# Side chains at the interface of a minibinder and a DUF6933 protein

The target was a bacterial DUF6933 domain-containing protein. Its binding site spanned helices and adjoining loops, and the binder was a 77-residue helical minibinder.

Target sequence: MFVLRCTQKLLDRLSSKPDPEIAPPDTVLGDWYANLIRVGRIQVVLAVSERSLLPVVVPARDSRTLVQRLCEALEPILTEIGVSADEAAAERGAMQRWAVGKTANRRVLGSLNDLAFQLHVGLLNFPDRTLTAQSLWLAKTPLKVIDYGAPDQATLAAFAAHRALQAAIGR

Starting binder sequence: MKRKATTKDFYWLFALYMQEMRWFVVDKYKEGKIATEEEFLNHVLELAKDAGLDFDPNDPEFRKLLRELLERFLARF

The target's helices contributed Asp114, Phe117, Val121, Trp137 and Lys140, while its loops supplied Phe126, Thr141, Pro142, Lys144 and Tyr148. The binder laid helix 1 across this surface, with further contacts from helix 3 and its final residue. Throughout, residues numbered above 77 belong to the target.

All structures and changes in binding were computed, and none was checked by experiment. Each candidate was made from, and compared with, the best design so far, called the incumbent.

## 1. Q19T/Y29I

Introduced into the starting design, Q19T/Y29I produced a large loss in predicted binding. On helix 1, Gln19 had hydrogen-bonded to the target's Thr141 and the backbone of Trp137, while Tyr29 had rested against Tyr148. The edited binder could not be placed reliably. The shorter, branched side chains may have fitted poorly, but their effects could not be separated.

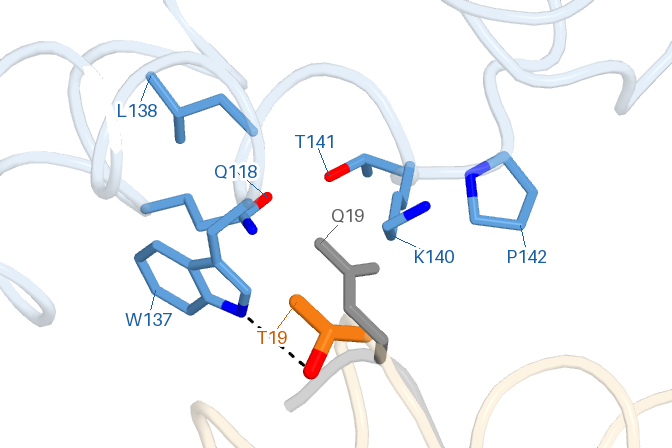
Q19T, with the old side chain in gray, the new one in orange and target residues, including Trp137, Lys140 and Thr141, in blue. Only one of the repeated predictions is pictured each time, with dashes for its possible hydrogen bonds; the text follows the consensus of the predictions, so the two can differ.

## 2. R22A/F77L

In the R22A/F77L variant, predicted recognition of the target was intact. Alanine on helix 1 gave up Arg22's salt bridge to target Asp114 and its packing against Thr141, keeping only Pro142. At the binder's end, leucine kept the backbone hydrogen bond to Lys144 but lost contact with Tyr148. A neutral pair can mean either harmless edits or opposing effects.

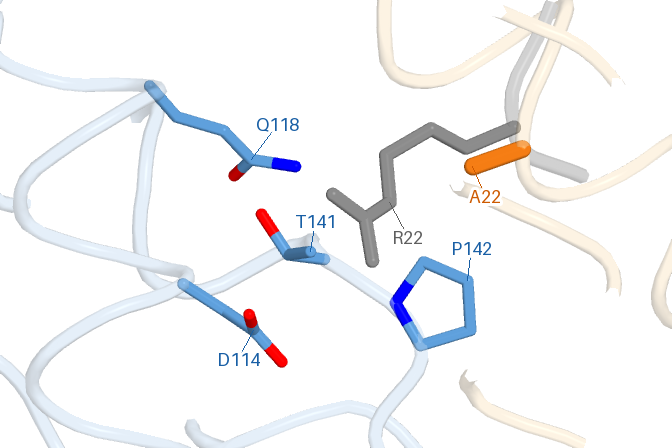
R22A beside target Asp114, Thr141 and Pro142.

## 3. R22T

R22T left predicted affinity essentially as it was. Threonine still touched target Pro142 but lost Asp114 and Thr141. Elsewhere, binder Tyr11 reached Val121, and Gln19 lost its bond to the Trp137 backbone. The salt bridge seemed dispensable here, perhaps because pairing charges costs them favorable interactions with water.

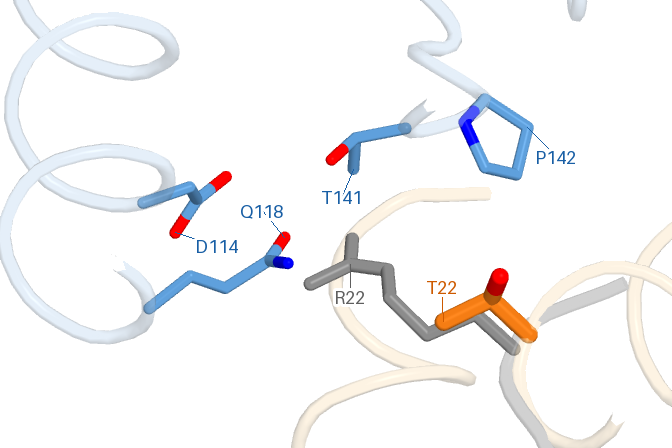
R22T with target Asp114, Gln118, Thr141 and Pro142.

## 4. W23D

Placed in the incumbent, W23D caused a large drop in predicted binding. Trp23, on helix 1, had lain against target Pro142 and hydrogen-bonded to the backbone of Lys140. With aspartate, no dependable model of the complex emerged. A small carboxylate offers neither tryptophan's broad face nor its hydrogen-bond donor, which probably accounted for the drop.

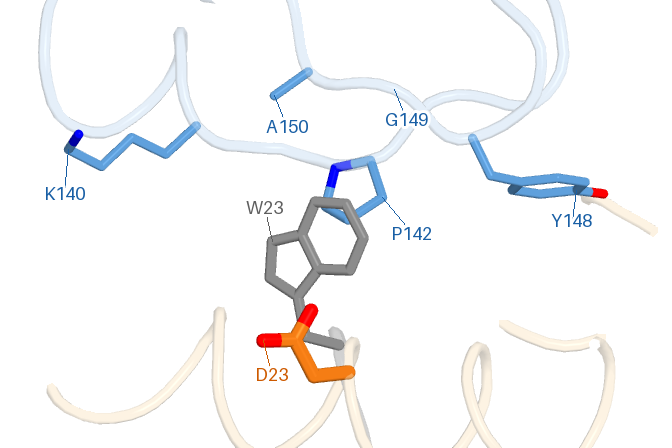
W23D near target Lys140, Pro142 and Tyr148.

## 5. F14R/A15W

With F14R/A15W, predicted recognition was far poorer, and the binder's placement became uncertain. On helix 1, Phe14 had covered target Phe117 and Val121, and Ala15 had sat against Asn125 and Phe126. A charge on that hydrophobic patch, crowding by the large indole ring, or both could have been responsible.

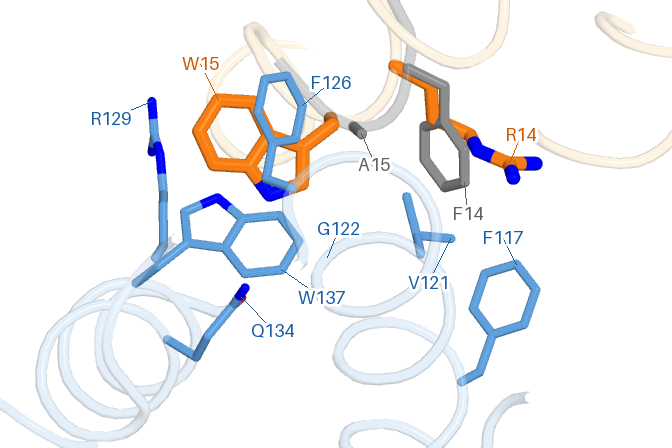
F14R/A15W among target Phe117, Val121, Phe126 and Trp137.

## 6. R22H

R22H made little difference to computed affinity. Histidine retained target Pro142 without reaching Asp114 or Thr141, and binder Gln19 gained packing against Trp137. As with threonine, a shorter side chain appeared adequate in this background.

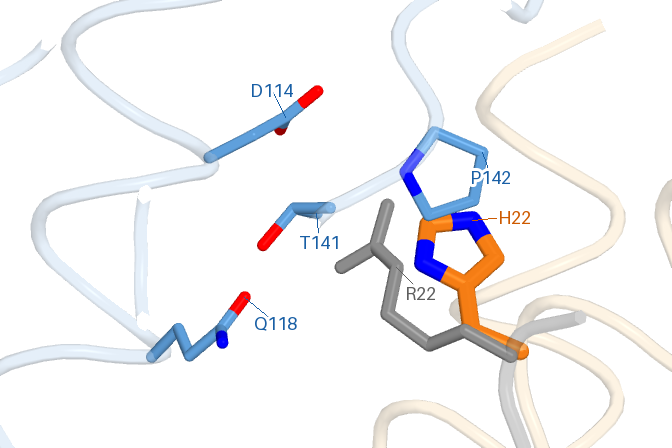
R22H alongside target Asp114, Thr141 and Pro142.

## 7. W23A

Introduced into the incumbent, W23A produced a loss in predicted binding. Alanine made no lasting target contact, forfeiting both Pro142 and the Lys140 backbone bond, although Gln19 again packed against Trp137. Because alanine adds no charge, this suggested that the tryptophan itself was valuable. The starting design remained the incumbent.

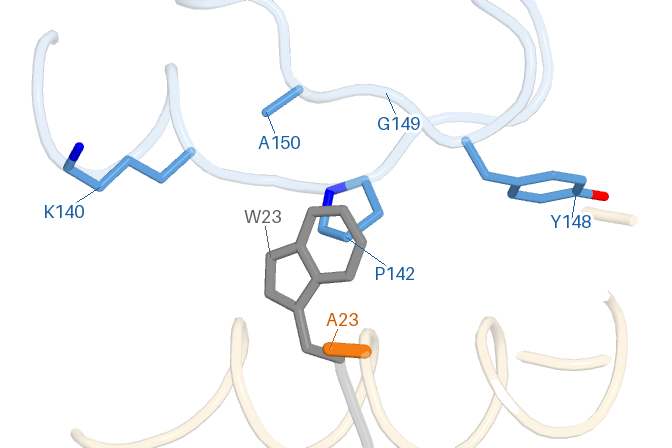
W23A with target Lys140, Pro142 and Gly149.

## 8. F77L

In the F77L variant, predicted recognition was better, and it became the incumbent. The terminal leucine kept the backbone bond to target Lys144 while giving up phenylalanine's packing against Tyr148. Binder Gln19 gained contact with Trp137, but that had also happened without any benefit, so the contacts did not explain the gain. In hindsight, R22A may have cancelled this advantage in candidate 2.

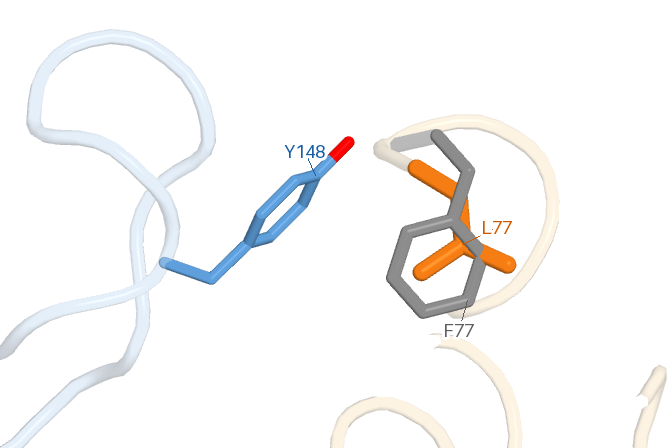
F77L beside target Tyr148.

## 9. K30E

K30E weakened predicted affinity. Lys30, on helix 1, had lain along target Tyr148 and hydrogen-bonded to its backbone, whereas glutamate only grazed that residue. A carboxylate cannot donate such a bond, and it may also have been repelled by the target's neighboring Asp147.

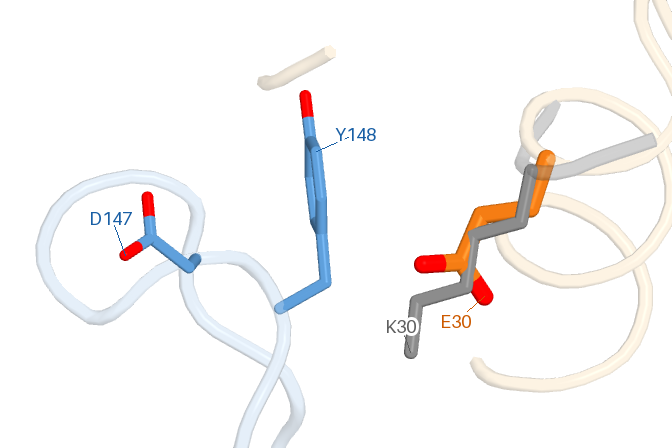
K30E near target Asp147 and Tyr148.

## 10. W23K

Added to the incumbent, W23K brought a large loss in predicted binding. Trp23 had covered target Pro142 and Gly149 and bonded to the Lys140 backbone, but lysine found no stable partner. Elsewhere, Gln19's contacts shifted, Val26 left Pro142, and Lys30 lost its bond to Tyr148. The ring therefore seemed to help seat the surrounding helix.

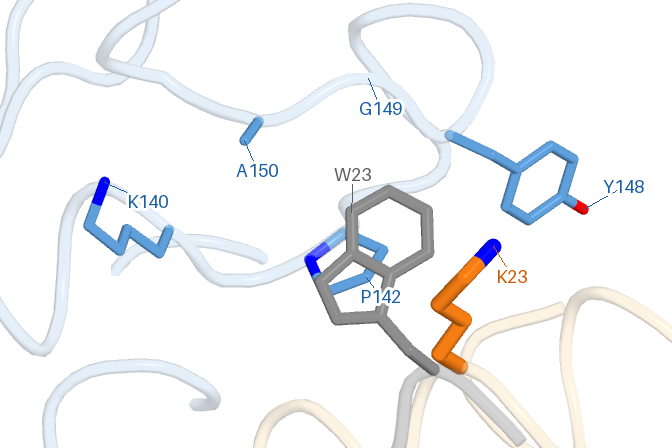
W23K with target Lys140, Pro142, Tyr148 and Gly149.

## 11. V26K

In the V26K variant, computed recognition was far poorer. Val26, on helix 1, had nestled against target Pro142 and Tyr148, and lysine yielded no trustworthy bound arrangement. A long, charged side chain was probably ill suited to this compact, nonpolar space.

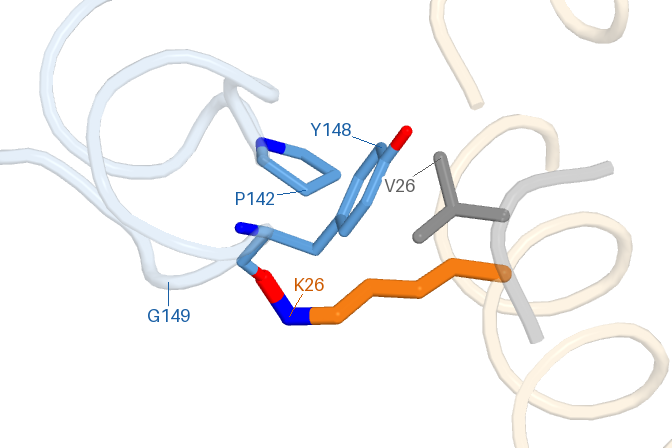
V26K among target Pro142, Tyr148 and Gly149.

## 12. Y11H

Y11H left expected affinity about the same. Tyr11, on helix 1, had only brushed target Asn125, and histidine made no persistent contact. This peripheral position apparently had little to lose.

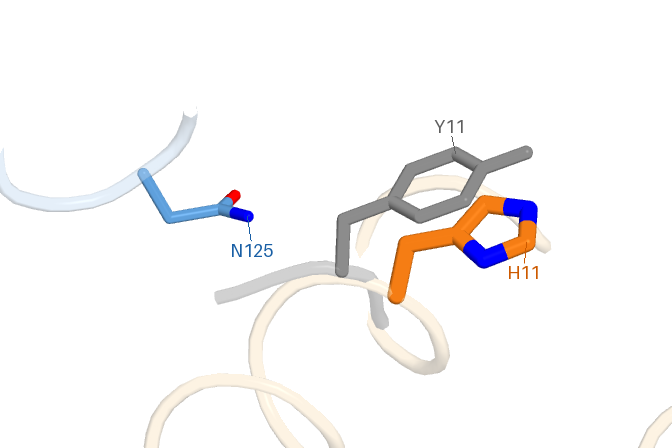
Y11H beside target Asn125.

## 13. K30V

Introduced into the incumbent, K30V produced no net change in predicted binding. Valine lost the backbone hydrogen bond to target Tyr148 but still packed against that residue. Read alongside K30E, this suggested that keeping the packing, or avoiding negative charge, mattered more than the bond.

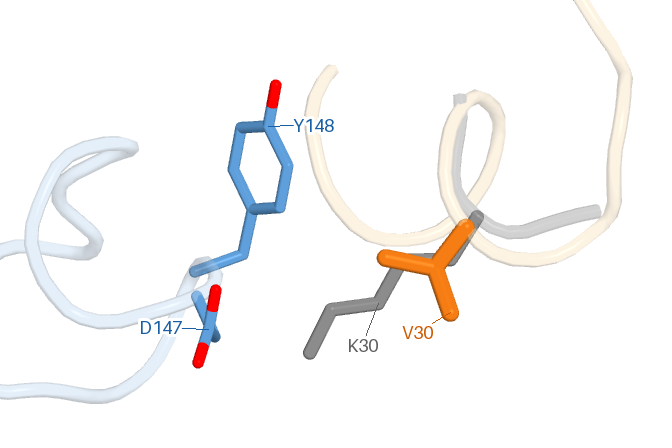
K30V with target Asp147 and Tyr148.

## 14. Q19P

With Q19P, predicted recognition was better, and the edit joined F77L in the incumbent. Proline surrendered glutamine's hydrogen bonds to target Thr141 and the Trp137 backbone, and packed against Trp137 and Lys140. Meanwhile, the backbone of binder Ala15 gained a hydrogen bond to Trp137.

Proline usually disrupts helices because it lacks the amide hydrogen that bonds to the carbonyl four residues earlier. Here, that may have freed Ala15's carbonyl to accept a bond from the target.

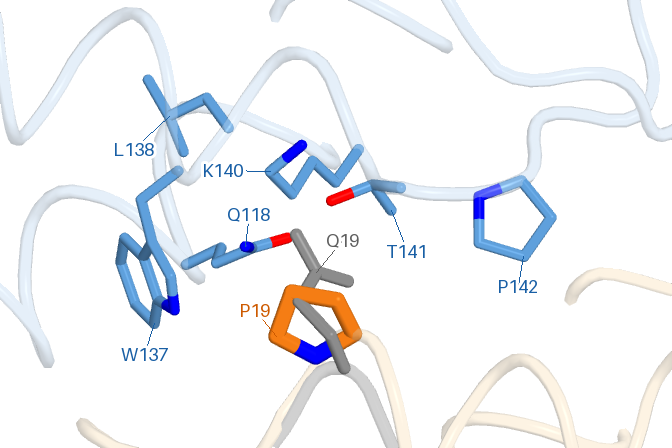
Q19P among target Trp137, Lys140 and Thr141.

## 15. F14M/R72Y

F14M/R72Y improved predicted affinity, and both edits were carried forward. Met14 kept target Val121 but released Phe117. On helix 3, Tyr72 preserved arginine's contact with Phe117 and added a hydrogen bond to Asp114. Binder Leu16 lost its packing against Phe126, and Arg76 lost its packing and salt bridge with Asp114. Tyrosine's ring and hydroxyl plausibly suited adjacent aromatic and acidic partners, but neither edit was tested alone.

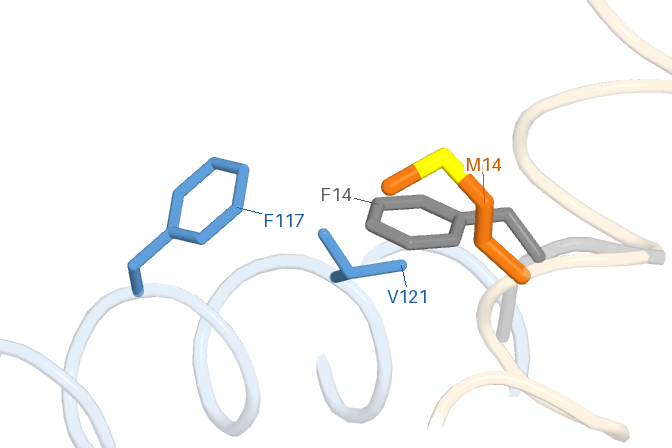
F14M beside target Phe117 and Val121.

## 16. L77I

Placed in the incumbent, L77I gave no net change in modelled binding, so leucine stayed. Isoleucine lost the backbone bond to target Lys144 and only skimmed Lys144 and Tyr148. That bond, at a potentially mobile chain end, seemed to contribute little.

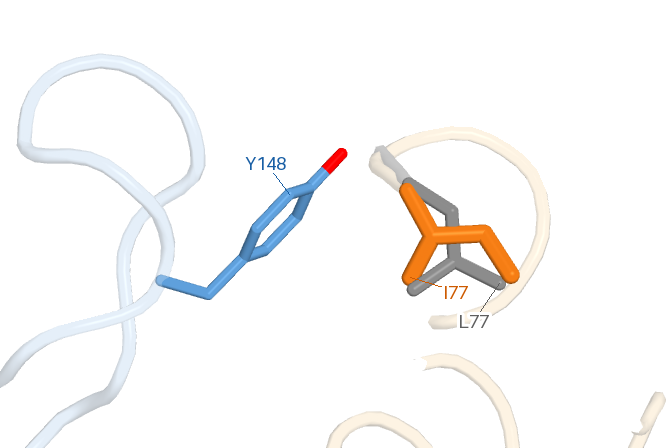
L77I near target Tyr148.

## 17. A15Y/W23E

In the A15Y/W23E variant, predicted recognition was far poorer. Ala15 had fitted against target Val121, Asn125 and Phe126, with its backbone bonded to Arg129 and Trp137. Tyrosine instead contacted Gly122, Phe126, Arg129 and Trp137, and lost the Arg129 bond. Glu23 lost the Lys140 bond and scarcely reached Pro142. Lys30's bond to Tyr148 also disappeared, although Arg76 regained its salt bridge. Given the earlier Trp23 replacements, W23E could have sufficed for the loss, leaving tyrosine's effect unknown.

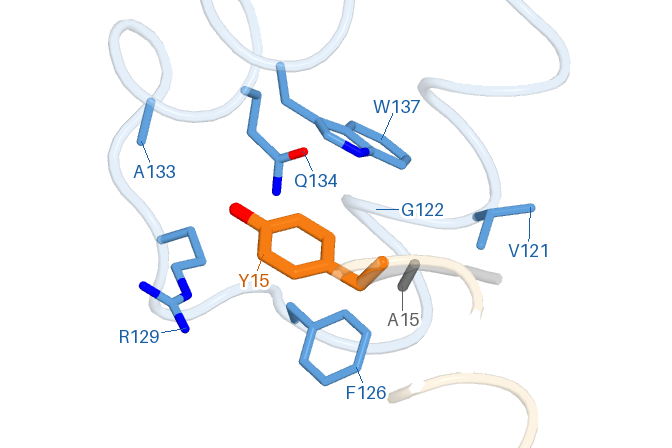
A15Y among target Gly122, Phe126, Arg129 and Trp137.

## 18. A15L/Y29M

A15L/Y29M greatly weakened predicted affinity. Leu15 packed against target Phe126, Arg129 and Trp137 but lost Val121, Asn125 and the backbone bond to Arg129. Met29 hardly reached Tyr148, Lys30 let go of it, and Leu77 lost its bond to Lys144. New contacts from binder Tyr11, Met18 and Tyr72 did not compensate. Extra bulk at position 15 may have shifted the helix, or removing Tyr29 may have loosened its far end.

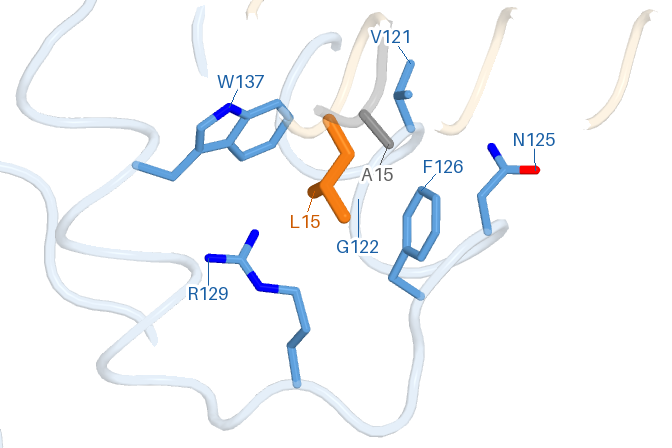
A15L with target Val121, Phe126, Arg129 and Trp137.

## The final design

The best design was candidate 15, carrying F14M/Q19P/R72Y/F77L. It was predicted to bind far better than the start, with a confidently modelled interface.

Final binder sequence: MKRKATTKDFYWLMALYMPEMRWFVVDKYKEGKIATEEEFLNHVLELAKDAGLDFDPNDPEFRKLLRELLEYFLARL

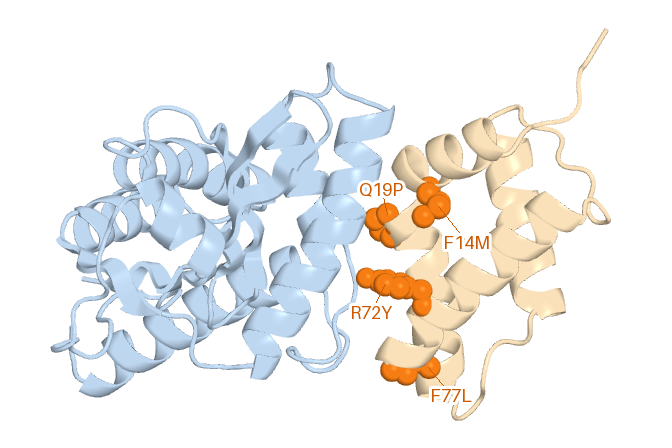
The final complex, with the target in pale blue, the binder in pale orange and side chains that differ from the start as orange spheres.

## What the predictions favored

The predictions favored a helix held closely against the target's Pro142 and Tyr148. The clearest requirements were tryptophan at binder position 23, supplying a broad ring and a hydrogen bond to the Lys140 backbone, and a compact nonpolar residue such as valine at 26. Proline was preferred to glutamine at 19, beside target Trp137, and leucine or isoleucine to phenylalanine at 77. Met14 and Tyr72 were favored as a pair against Val121, Phe117 and Asp114.

A small Ala15 and an aromatic Tyr29 looked worth keeping, although both were changed only alongside other edits. Position 30 accepted lysine or valine, each packing against Tyr148. Positions 11 and 22 were more permissive, though alanine at 22 may have carried a cost.

The predictions argued against shrinking Trp23 or replacing it with either charge, against lysine at 26 and glutamate at 30, and, less certainly, against charge at 14 or bulk at 15.